# Varying a minibinder against a bacterial aldo/keto reductase

The surface that the binder covers on this bacterial aldo/keto reductase has three parts: a loop near the N-terminus, a short β-strand, and one face of a helix. The binder is a 63-residue minibinder built from strands and a helix.

Target sequence: MNYTRLGRSGLKVSRIALGCMTYGDPQWRDWVLDEDASRPFFQRALELGINFFDTADMYSLGRSEEITGRALWELARREDVVLATKVAAPMGPGANNVGLSRKHIMDAAHTSLKRLGTDYIDLYQIHSRDPYTPMDETLEALHDLVKGM

Starting binder sequence: LDPNYRLLVFVDEDGNHVVLVLRRDKKTGELDNVIEFTLAFKSDADFTVRFFKRKFRARVIIH

Computed backbone of the complex, before any changes:
Amino acid sequence: MNYTRLGRSGLKVSRIALGCMTYGDPQWRDWVLDEDASRPFFQRALELGINFFDTADMYSLGRSEEITGRALWELARREDVVLATKVAAPMGPGANNVGLSRKHIMDAAHTSLKRLGTDYIDLYQIHSRDPYTPMDETLEALHDLVKGM
Amino acid sequence: LDPNYRLLVFVDEDGNHVVLVLRRDKKTGELDNVIEFTLAFKSDADFTVRFFKRKFRARVIIH
Repeated sequence: MNYTRLGRSGLKVSRIALGCMTYGDPQWRDWVLDEDASRPFFQRALELGINFFDTADMYSLGRSEEITGRALWELARREDVVLATKVAAPMGPGANNVGLSRKHIMDAAHTSLKRLGTDYIDLYQIHSRDPYTPMDETLEALHDLVKGM
Repeated sequence: LDPNYRLLVFVDEDGNHVVLVLRRDKKTGELDNVIEFTLAFKSDADFTVRFFKRKFRARVIIH
């Protein structure tokens, strides 16, 4: 397995990442694997030298994060794994129980840590805007998470 | 400028504006990515960069 740097950082990641959207709950999407069916993929990925695992809190409504954590910490040491997850942005008007408000970011990060079974995340990803949250509120929350971790 | 934080900014293969926040690992001395923004609009990326330059006193690294 060849390794590369993520951007200009010193963090070395495998050239191939394992995306974890398919590991979760078949009731969420019919093409999704349950935990027993998913475990061999984590084992095979680690055997191939993959050290970068990419999930999200919305994947199977948190089930993907739970499966990913249980599989990885049975098979590998935390320090040997680069673990990325994402916080989902809201797609509608809603009162703030989803999206990129400060309250949601803080709650989502803590819940993701619990599901993943770890006390830190290597990379936290934001792919969308919350049109109902001022961008500075979102960025302030992320700033505080990085300082607190 | 805070020596523990850097920003890396680039455009990915899909045309998205990526802003990476990097933090120096206290044990290794190496810069690690800790937040990744993938944003459709340059204006949002520019705002994000300006915000974190101010909050982290971070220097932007050219990719």

On the target, the loop runs from L6 to L11, and the strand from L123 to I126, with H127 and R129 just beyond it. The helix presents nonpolar M135, L139, L142 and V146 alongside polar D136, E140, H143 and K147.

All structures and outcomes here come from computation, and none from an assay. Each variant is made from, and compared with, the best design so far, called the baseline. Mutations are always in the binder.

## 1. F51→D

F51 lies in the binder's helix. The starting design cannot be placed reliably on the target, so none of its residues has known contacts. Once F51→D is in the sequence, predicted affinity is lower, and the mutation is dropped. The variant's placement is also uncertain. Aspartate is a poor helix former, and may weaken the binder's fold.

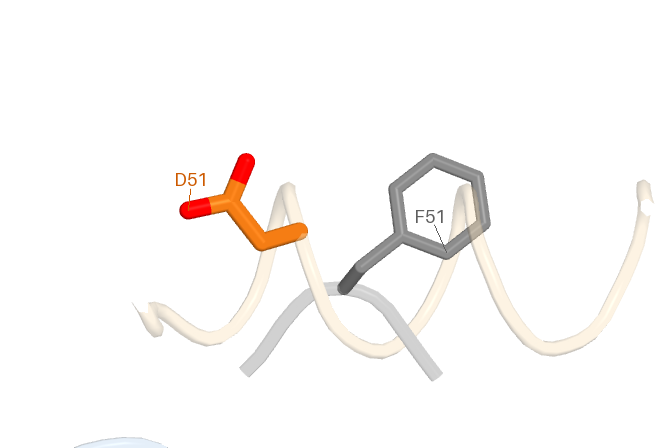
F51→D, with the old binder laid onto the new pose, the old side chain gray and the new one orange; target residues, blue in close-ups, are too distant to appear. Throughout, dashed lines are the polar contacts of just the one model drawn; the discussion ignores those that don't recur across predictions.

## 2. D44→Y

This mutation replaces a small acidic residue in the binder's helix with a large aromatic one. If we introduce it, the prediction is looser binding, so the baseline stays. No dependable complex emerges to show whether the lost charge or the added bulk matters.

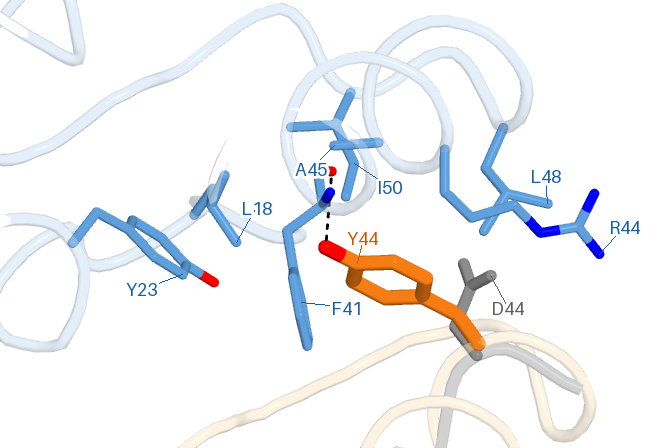
D44→Y, with the old binder laid onto the new pose, near target residues including Y23, F41, R44 and L48.

## 3. R23→L

R23, in the binder's second strand, gives up its charge and its side-chain hydrogen-bond donors on becoming leucine. The variant is predicted to be affinity-lowering and is set aside. A polar interaction may be lost, but neither design docks clearly enough to identify one.

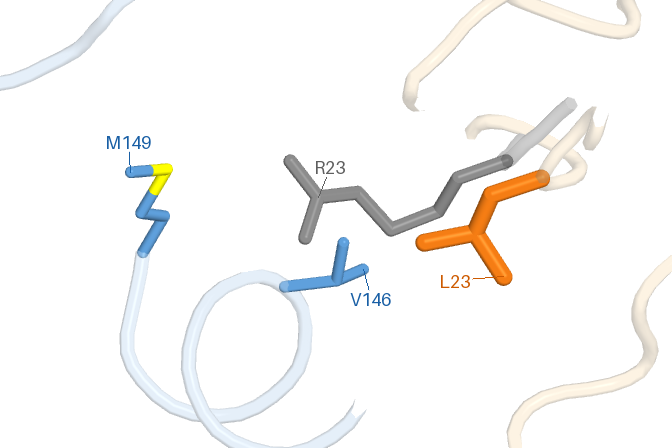
R23→L, with target V146 and M149.

## 4. L20→F, D44→M and F51→Y

L20 in the second strand becomes aromatic, while in the helix D44 loses its charge and F51 gains a hydroxyl. Against the baseline, computed affinity is lower, and none of the three is kept. The binding geometry remains unresolved, and their effects cannot be separated.

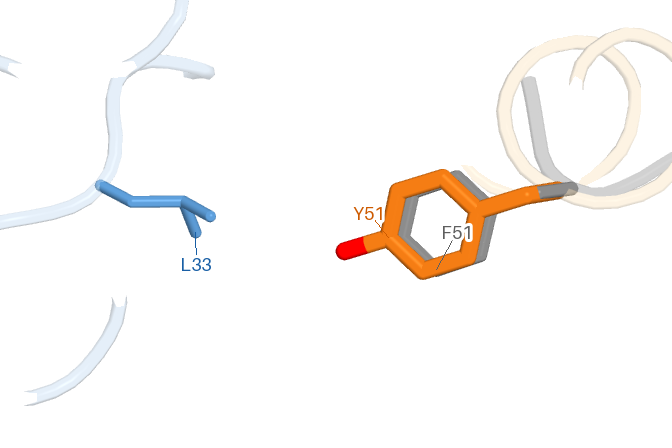
F51→Y, with the old binder laid onto the new pose, beside target L33.

## 5. Y5→V

Y5 sits in the binder's first strand. Once valine replaces it, modelled affinity falls, and tyrosine stays. Valine generally suits strands, so the cost may come from losing the ring or its hydroxyl, although there is no trustworthy complex to confirm this.

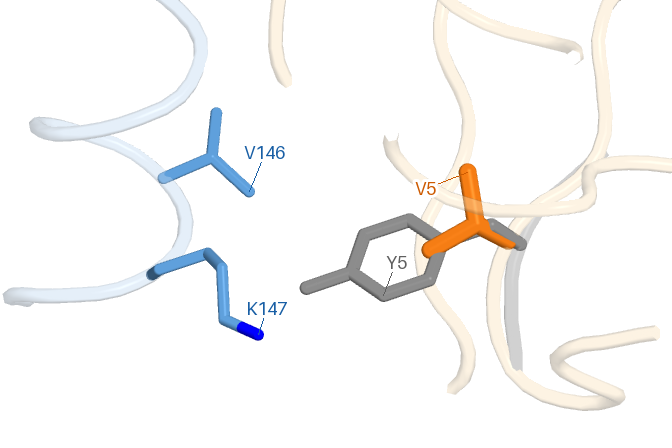
Y5→V, with target V146 and K147.

## 6. I35→L, K55→H and H63→Y

These mutations fall in the binder's third strand, helix and terminal loop, respectively. If we introduce them together, we see looser predicted binding and keep the baseline. Branching, charge and ring chemistry all change at once, and without a settled placement no one mutation can be blamed.

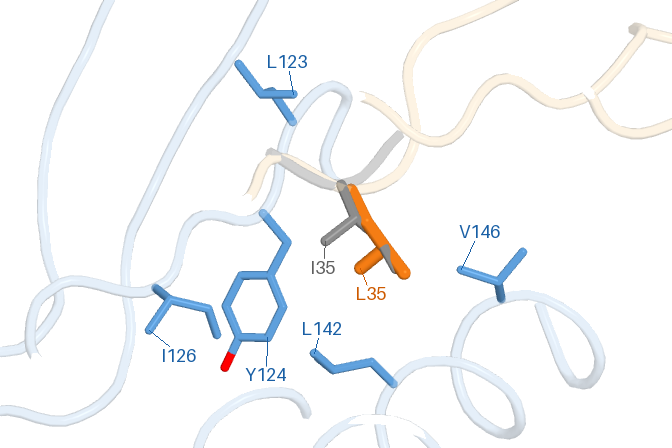
I35→L, with target L123, Y124, I126, L142 and V146.

## 7. Y5→R, R23→L and I35→E

This variant redistributes charge across the binder's strands, adding it at positions 5 and 35 and removing it at 23. The combination is computed to be affinity-lowering and is discarded. Its contacts are uncertain. R23→L is unfavorable alone and may contribute here too.

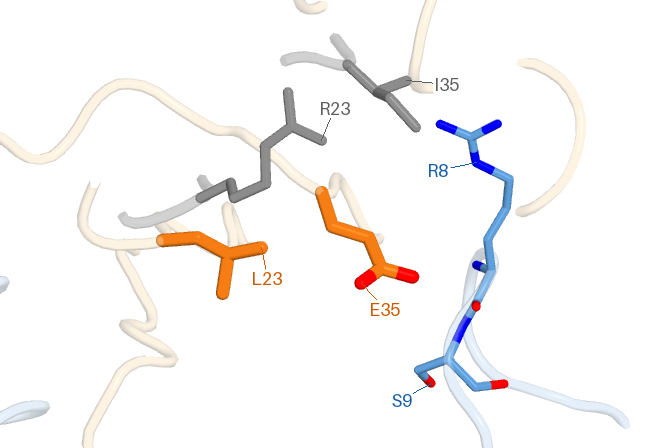
I35→E and R23→L, with the old binder laid onto the new pose, near target R8 and S9.

## 8. L8→W, L31→H and E36→M

L8 in the first strand becomes bulkier, while in the third strand L31 turns polar and E36 turns nonpolar. Relative to the baseline, predicted affinity is lower, so all three are left behind. The binder still has no well-defined position from which to read a cause.

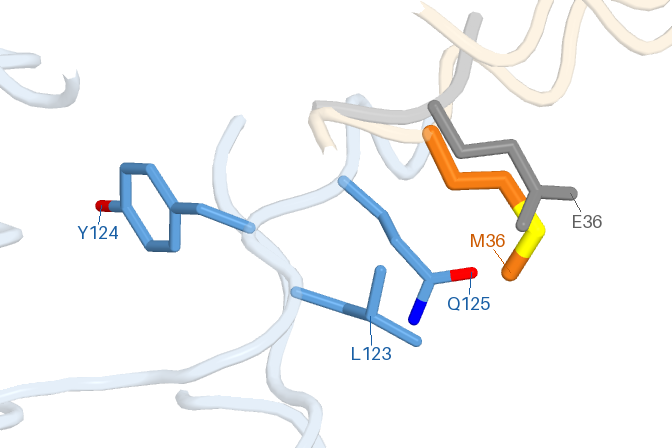
E36→M, with target L123, Y124 and Q125.

## 9. E36→V

Here E36 in the third strand changes alone. Once valine is in its place, expected affinity is lower, and glutamate is retained. Both variants with a nonpolar residue here lose ground, which hints that the carboxylate is useful, though neither yields reliable contacts.

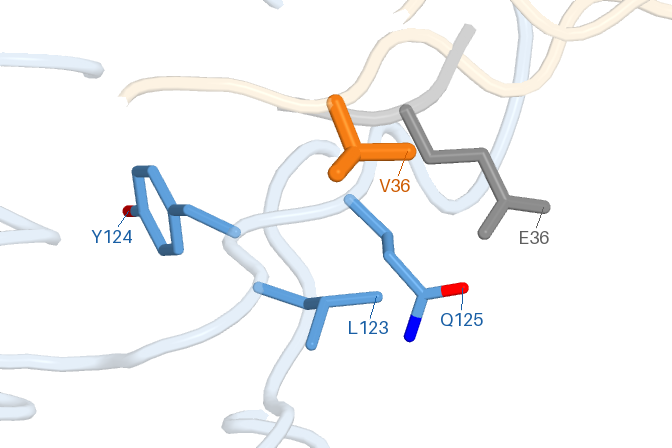
E36→V, with target L123, Y124 and Q125.

## 10. F56→Y

This mutation adds a hydroxyl to the ring of F56 in the binder's helix. If we introduce it, modelled binding loosens, and the starting design remains the baseline. Burying a hydroxyl without a partner is costly, but with the docking unresolved that explanation is tentative.

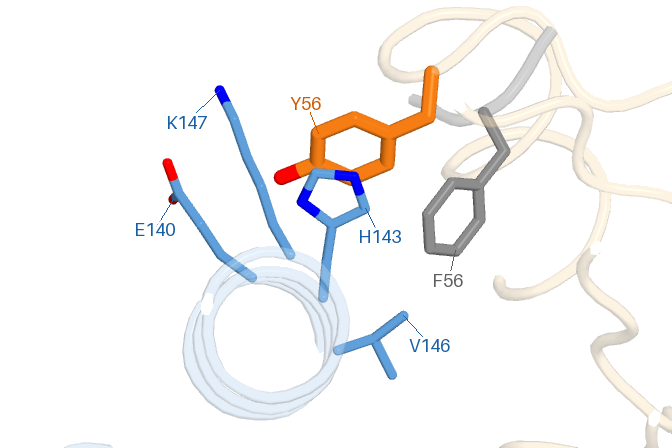
F56→Y, with target E140, H143, V146 and K147.

## 11. L8→D

L8, in the first strand, changes from a nonpolar residue to a short acidic one. The variant is predicted to be strongly affinity-enhancing and becomes the baseline.

The binder now takes a well-defined position, in which its D8 grazes target R8. A negative charge near that arginine may help, and tryptophan in variant 8 offers no such charge. So slight a contact hardly explains the whole gain, however, and the mutation may also change how the binder's sheet is presented.

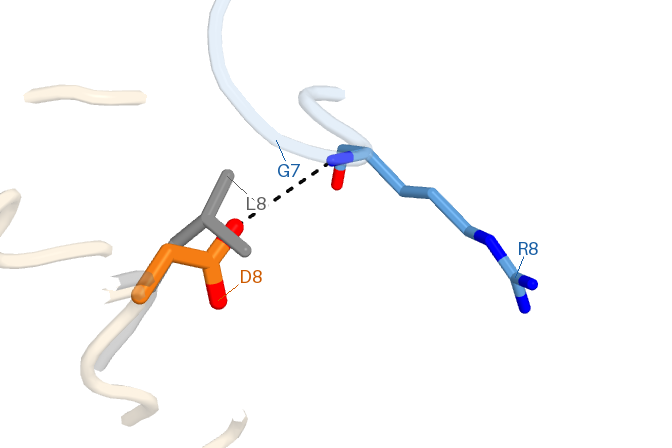
L8→D, with target G7 and R8.

## 12. F10→E, F47→R and F56→D

Three binder phenylalanines become charged. F10, in the first strand, has no persistent target contact. In the helix, F47 rests on target M135, D136 and L139, and F56 on target H143, V146 and K147. Against the baseline, computed affinity is far lower, and the variant is rejected.

The complex is no longer well defined. Replacing rings with charges at both ends of the target's nonpolar helix face probably disrupts packing, while F10→E could disturb the binder's fold. Their separate costs are unknown.

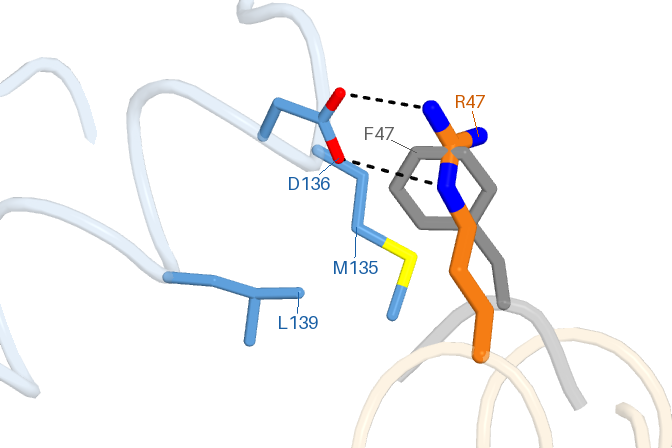
F47→R, with target M135, D136 and L139.

## 13. K55→W

K55, in the binder's helix, forms a salt bridge with target E140 and lies against target H143. Once tryptophan is in the sequence, predicted affinity is far lower, so lysine stays.

The variant cannot be placed with confidence. Tryptophan has no charge to pair with the glutamate, and its rigid ring may fit poorly where a flexible chain lay. The loss in variant 6, which includes mostly neutral histidine here, is compatible with this reading.

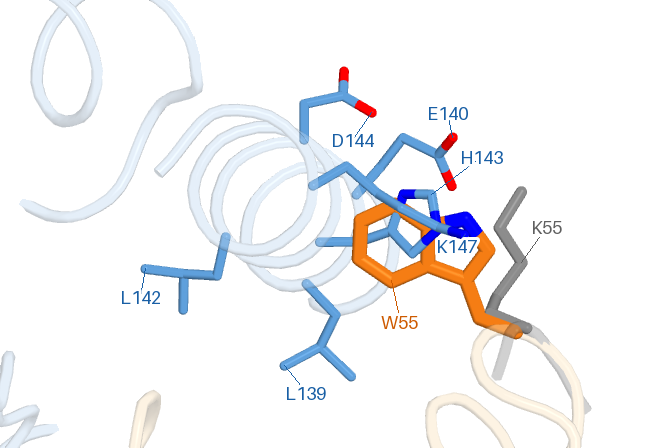
K55→W, laid onto the earlier design's pose, near target residues including E140, H143 and K147.

## 14. L20→N

L20, in the second strand, makes only glancing contact with target G7. If we introduce asparagine, the prediction is tighter binding, and this variant becomes the baseline.

N20 itself has no lasting contact with the target. Elsewhere, binder E30 gains a salt bridge with target R5, and binder E36 and T38 gain hydrogen bonds to target Q125 and H127, respectively. The benefit appears indirect, perhaps a small shift in how the sheet sits in this particular sequence.

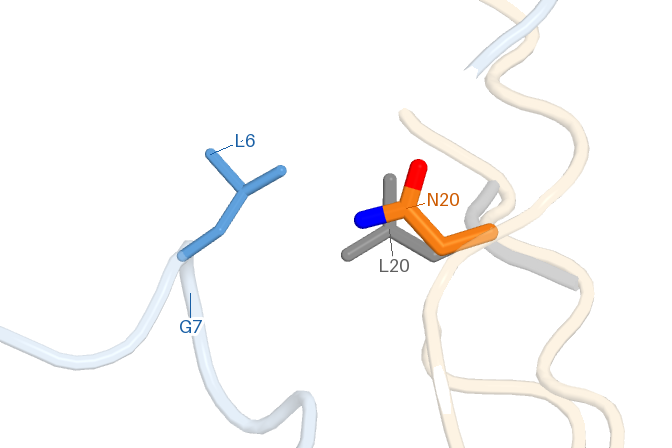
L20→N, with target L6 and G7.

## 15. F52→L

F52, in the binder's helix, presses against target L139 and H143. The leucine variant is predicted to be roughly affinity-preserving, and the baseline is unchanged.

L52 still reaches target L139 but no longer H143, while binder N33 shifts its packing from target L123 to S9. A smaller nonpolar side chain seems adequate here, possibly because contact with L139 is what counts most.

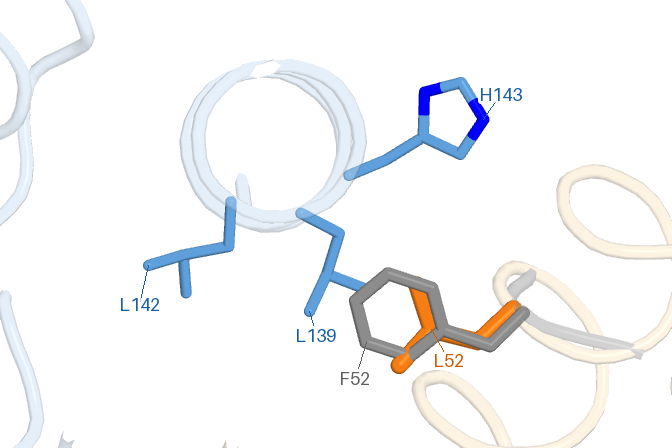
F52→L, with target L139, L142 and H143.

## 16. N20→L, N33→P and I35→L

N20, which has no stable target contact, reverts to leucine. In the third strand, N33 makes a backbone hydrogen bond to target S9 and touches target L123, while I35 sits against target Y124, L142 and V146. Compared with the baseline, modelled affinity is higher, and all three mutations are carried forward.

P33 now nestles against target L6 and L11, L35 keeps the partners of isoleucine, and L20 makes no steady contact. Binder R23 gains packing against target V146, as does binder E36 against target Q125. Binder D32 gains a hydrogen bond to the backbone of target L11, while the salt bridge from binder E30 to target R5 is lost.

Proline may help by stiffening the chain and offering a nonpolar ring to the loop's leucines. No variant isolates it, so the gain belongs to the combination, which also shows that asparagine at position 20 is dispensable in this setting.

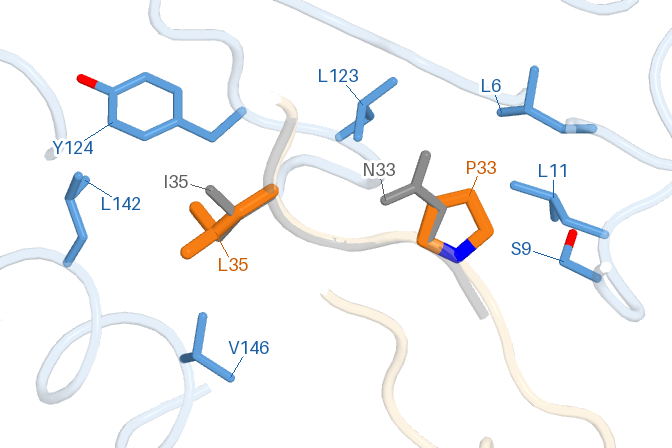
N33→P and I35→L, with target residues including L6, L11, Y124, L142 and V146.

## 17. L35→V, F51→M and F52→W

L35 in the third strand contacts target Y124, L142 and V146. In the helix, F51 covers target D136, L139 and E140, and F52 meets target L139 and H143. Once all three mutations are present, predicted affinity is far lower, and the baseline stands.

The shorter V35 only skims its neighbors. M51 shifts to target M135 and D136, and W52 adds target L142 to the old partners. Binder Y5 now packs against and hydrogen-bonds to target H143, and binder R6 bonds to the backbone of target G7. However, binder R23 and D32 lose their hydrogen bonds to the backbones of target V146 and L11, and binder E30 leaves target G10. Redistributing bulk may tilt the binder out of a close fit, though the responsible mutation cannot be singled out.

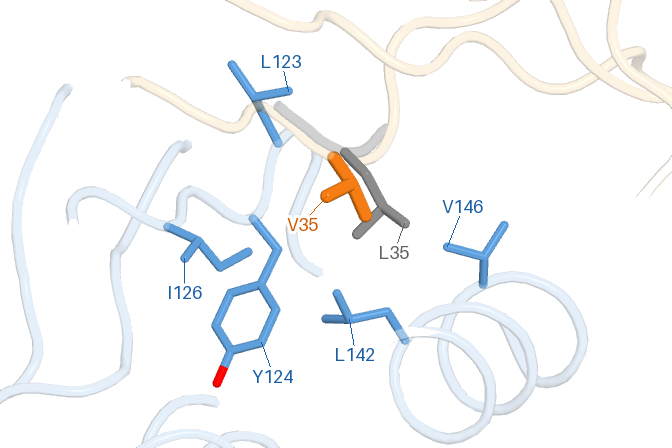
L35→V, with target L123, Y124, I126, L142 and V146.

## 18. V11→I

Binder V11, in the first strand, has no consistent contact with the target. If we introduce isoleucine, computed binding holds about steady, and valine is kept. I11 likewise stays clear of the interface, so this exchange between β-branched residues probably changes little.

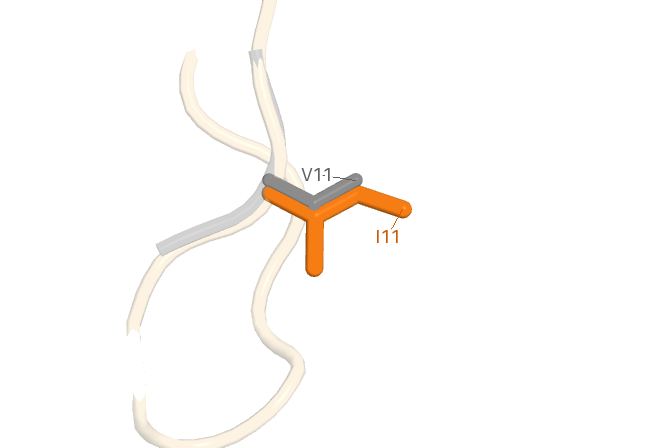
V11→I, with no target residue near enough to be drawn.

## 19. R23→H, D44→T and F56→D

R23 in the second strand hydrogen-bonds to the backbone of target V146 and M149 and leans on V146. In the helix, D44 forms a salt bridge with target R129 and touches target M135, while F56 covers target H143, V146 and K147. The variant is predicted to be strongly affinity-lowering and is not kept.

No reliable placement survives. Histidine lacks arginine's reach, threonine cannot form the salt bridge, and aspartate cannot replace aromatic packing, so each could contribute. F56→D also appears in the large loss of variant 12, which casts suspicion on it without isolating it.

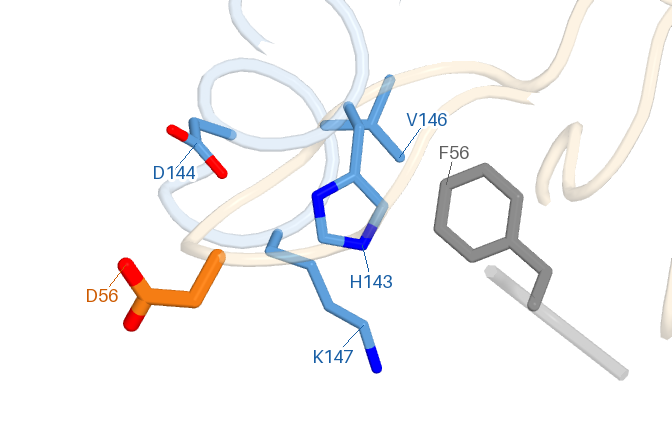
F56→D, laid onto the earlier design's pose, with target H143, D144, V146 and K147.

## The resulting design

Variant 16 is the best overall, with predicted binding far stronger than that of the start. It carries L8→D, N33→P and I35→L, position 20 having returned to leucine.

Final binder sequence: LDPNYRLDVFVDEDGNHVVLVLRRDKKTGELDPVLEFTLAFKSDADFTVRFFKRKFRARVIIH

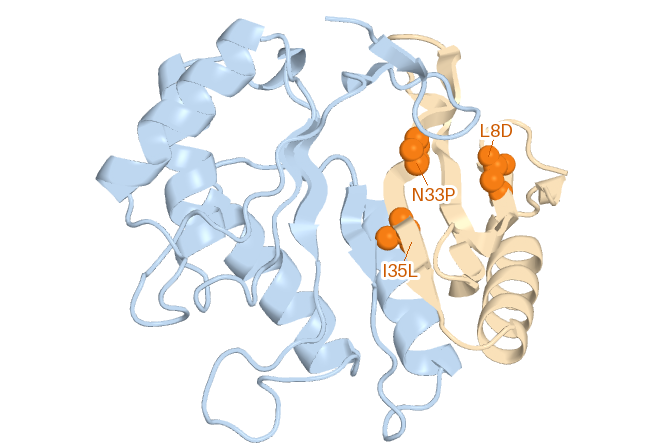
The whole final complex, with the target pale blue, the binder pale orange, and side chains that differ from the start as orange spheres.

## What this target wants from a binder

The predictions favor a binder strand that pairs with the target's strand. Binder V34, E36 and T38 supply backbone hydrogen bonds to target Y124 and I126, and the polar side chains of E36 and T38 add bonds around target Q125 and H127. At the target's loop, the favored design lays binder P33 against L6 and L11, with hydrogen bonds from binder L31 and D32 alongside. Aspartate at binder position 8 gives the largest predicted gain from a single mutation, despite making little direct contact.

Along the target's helix, the predictions favor substantial nonpolar side chains at binder positions 35, 37, 47, 51, 52 and 56, covering target M135, L139, L142 and V146. Leucine serves about as well as phenylalanine at 52. Charged residues border this patch: binder D44 pairs with target R129, binder K55 pairs with target E140, and binder R23 reaches the backbone at the helix's end.

The predictions argue against replacing K55 with a bulky neutral ring. They also disfavor combinations that put charges into the nonpolar patch, strip its polar border, or rearrange the side-chain sizes at positions 35, 51 and 52.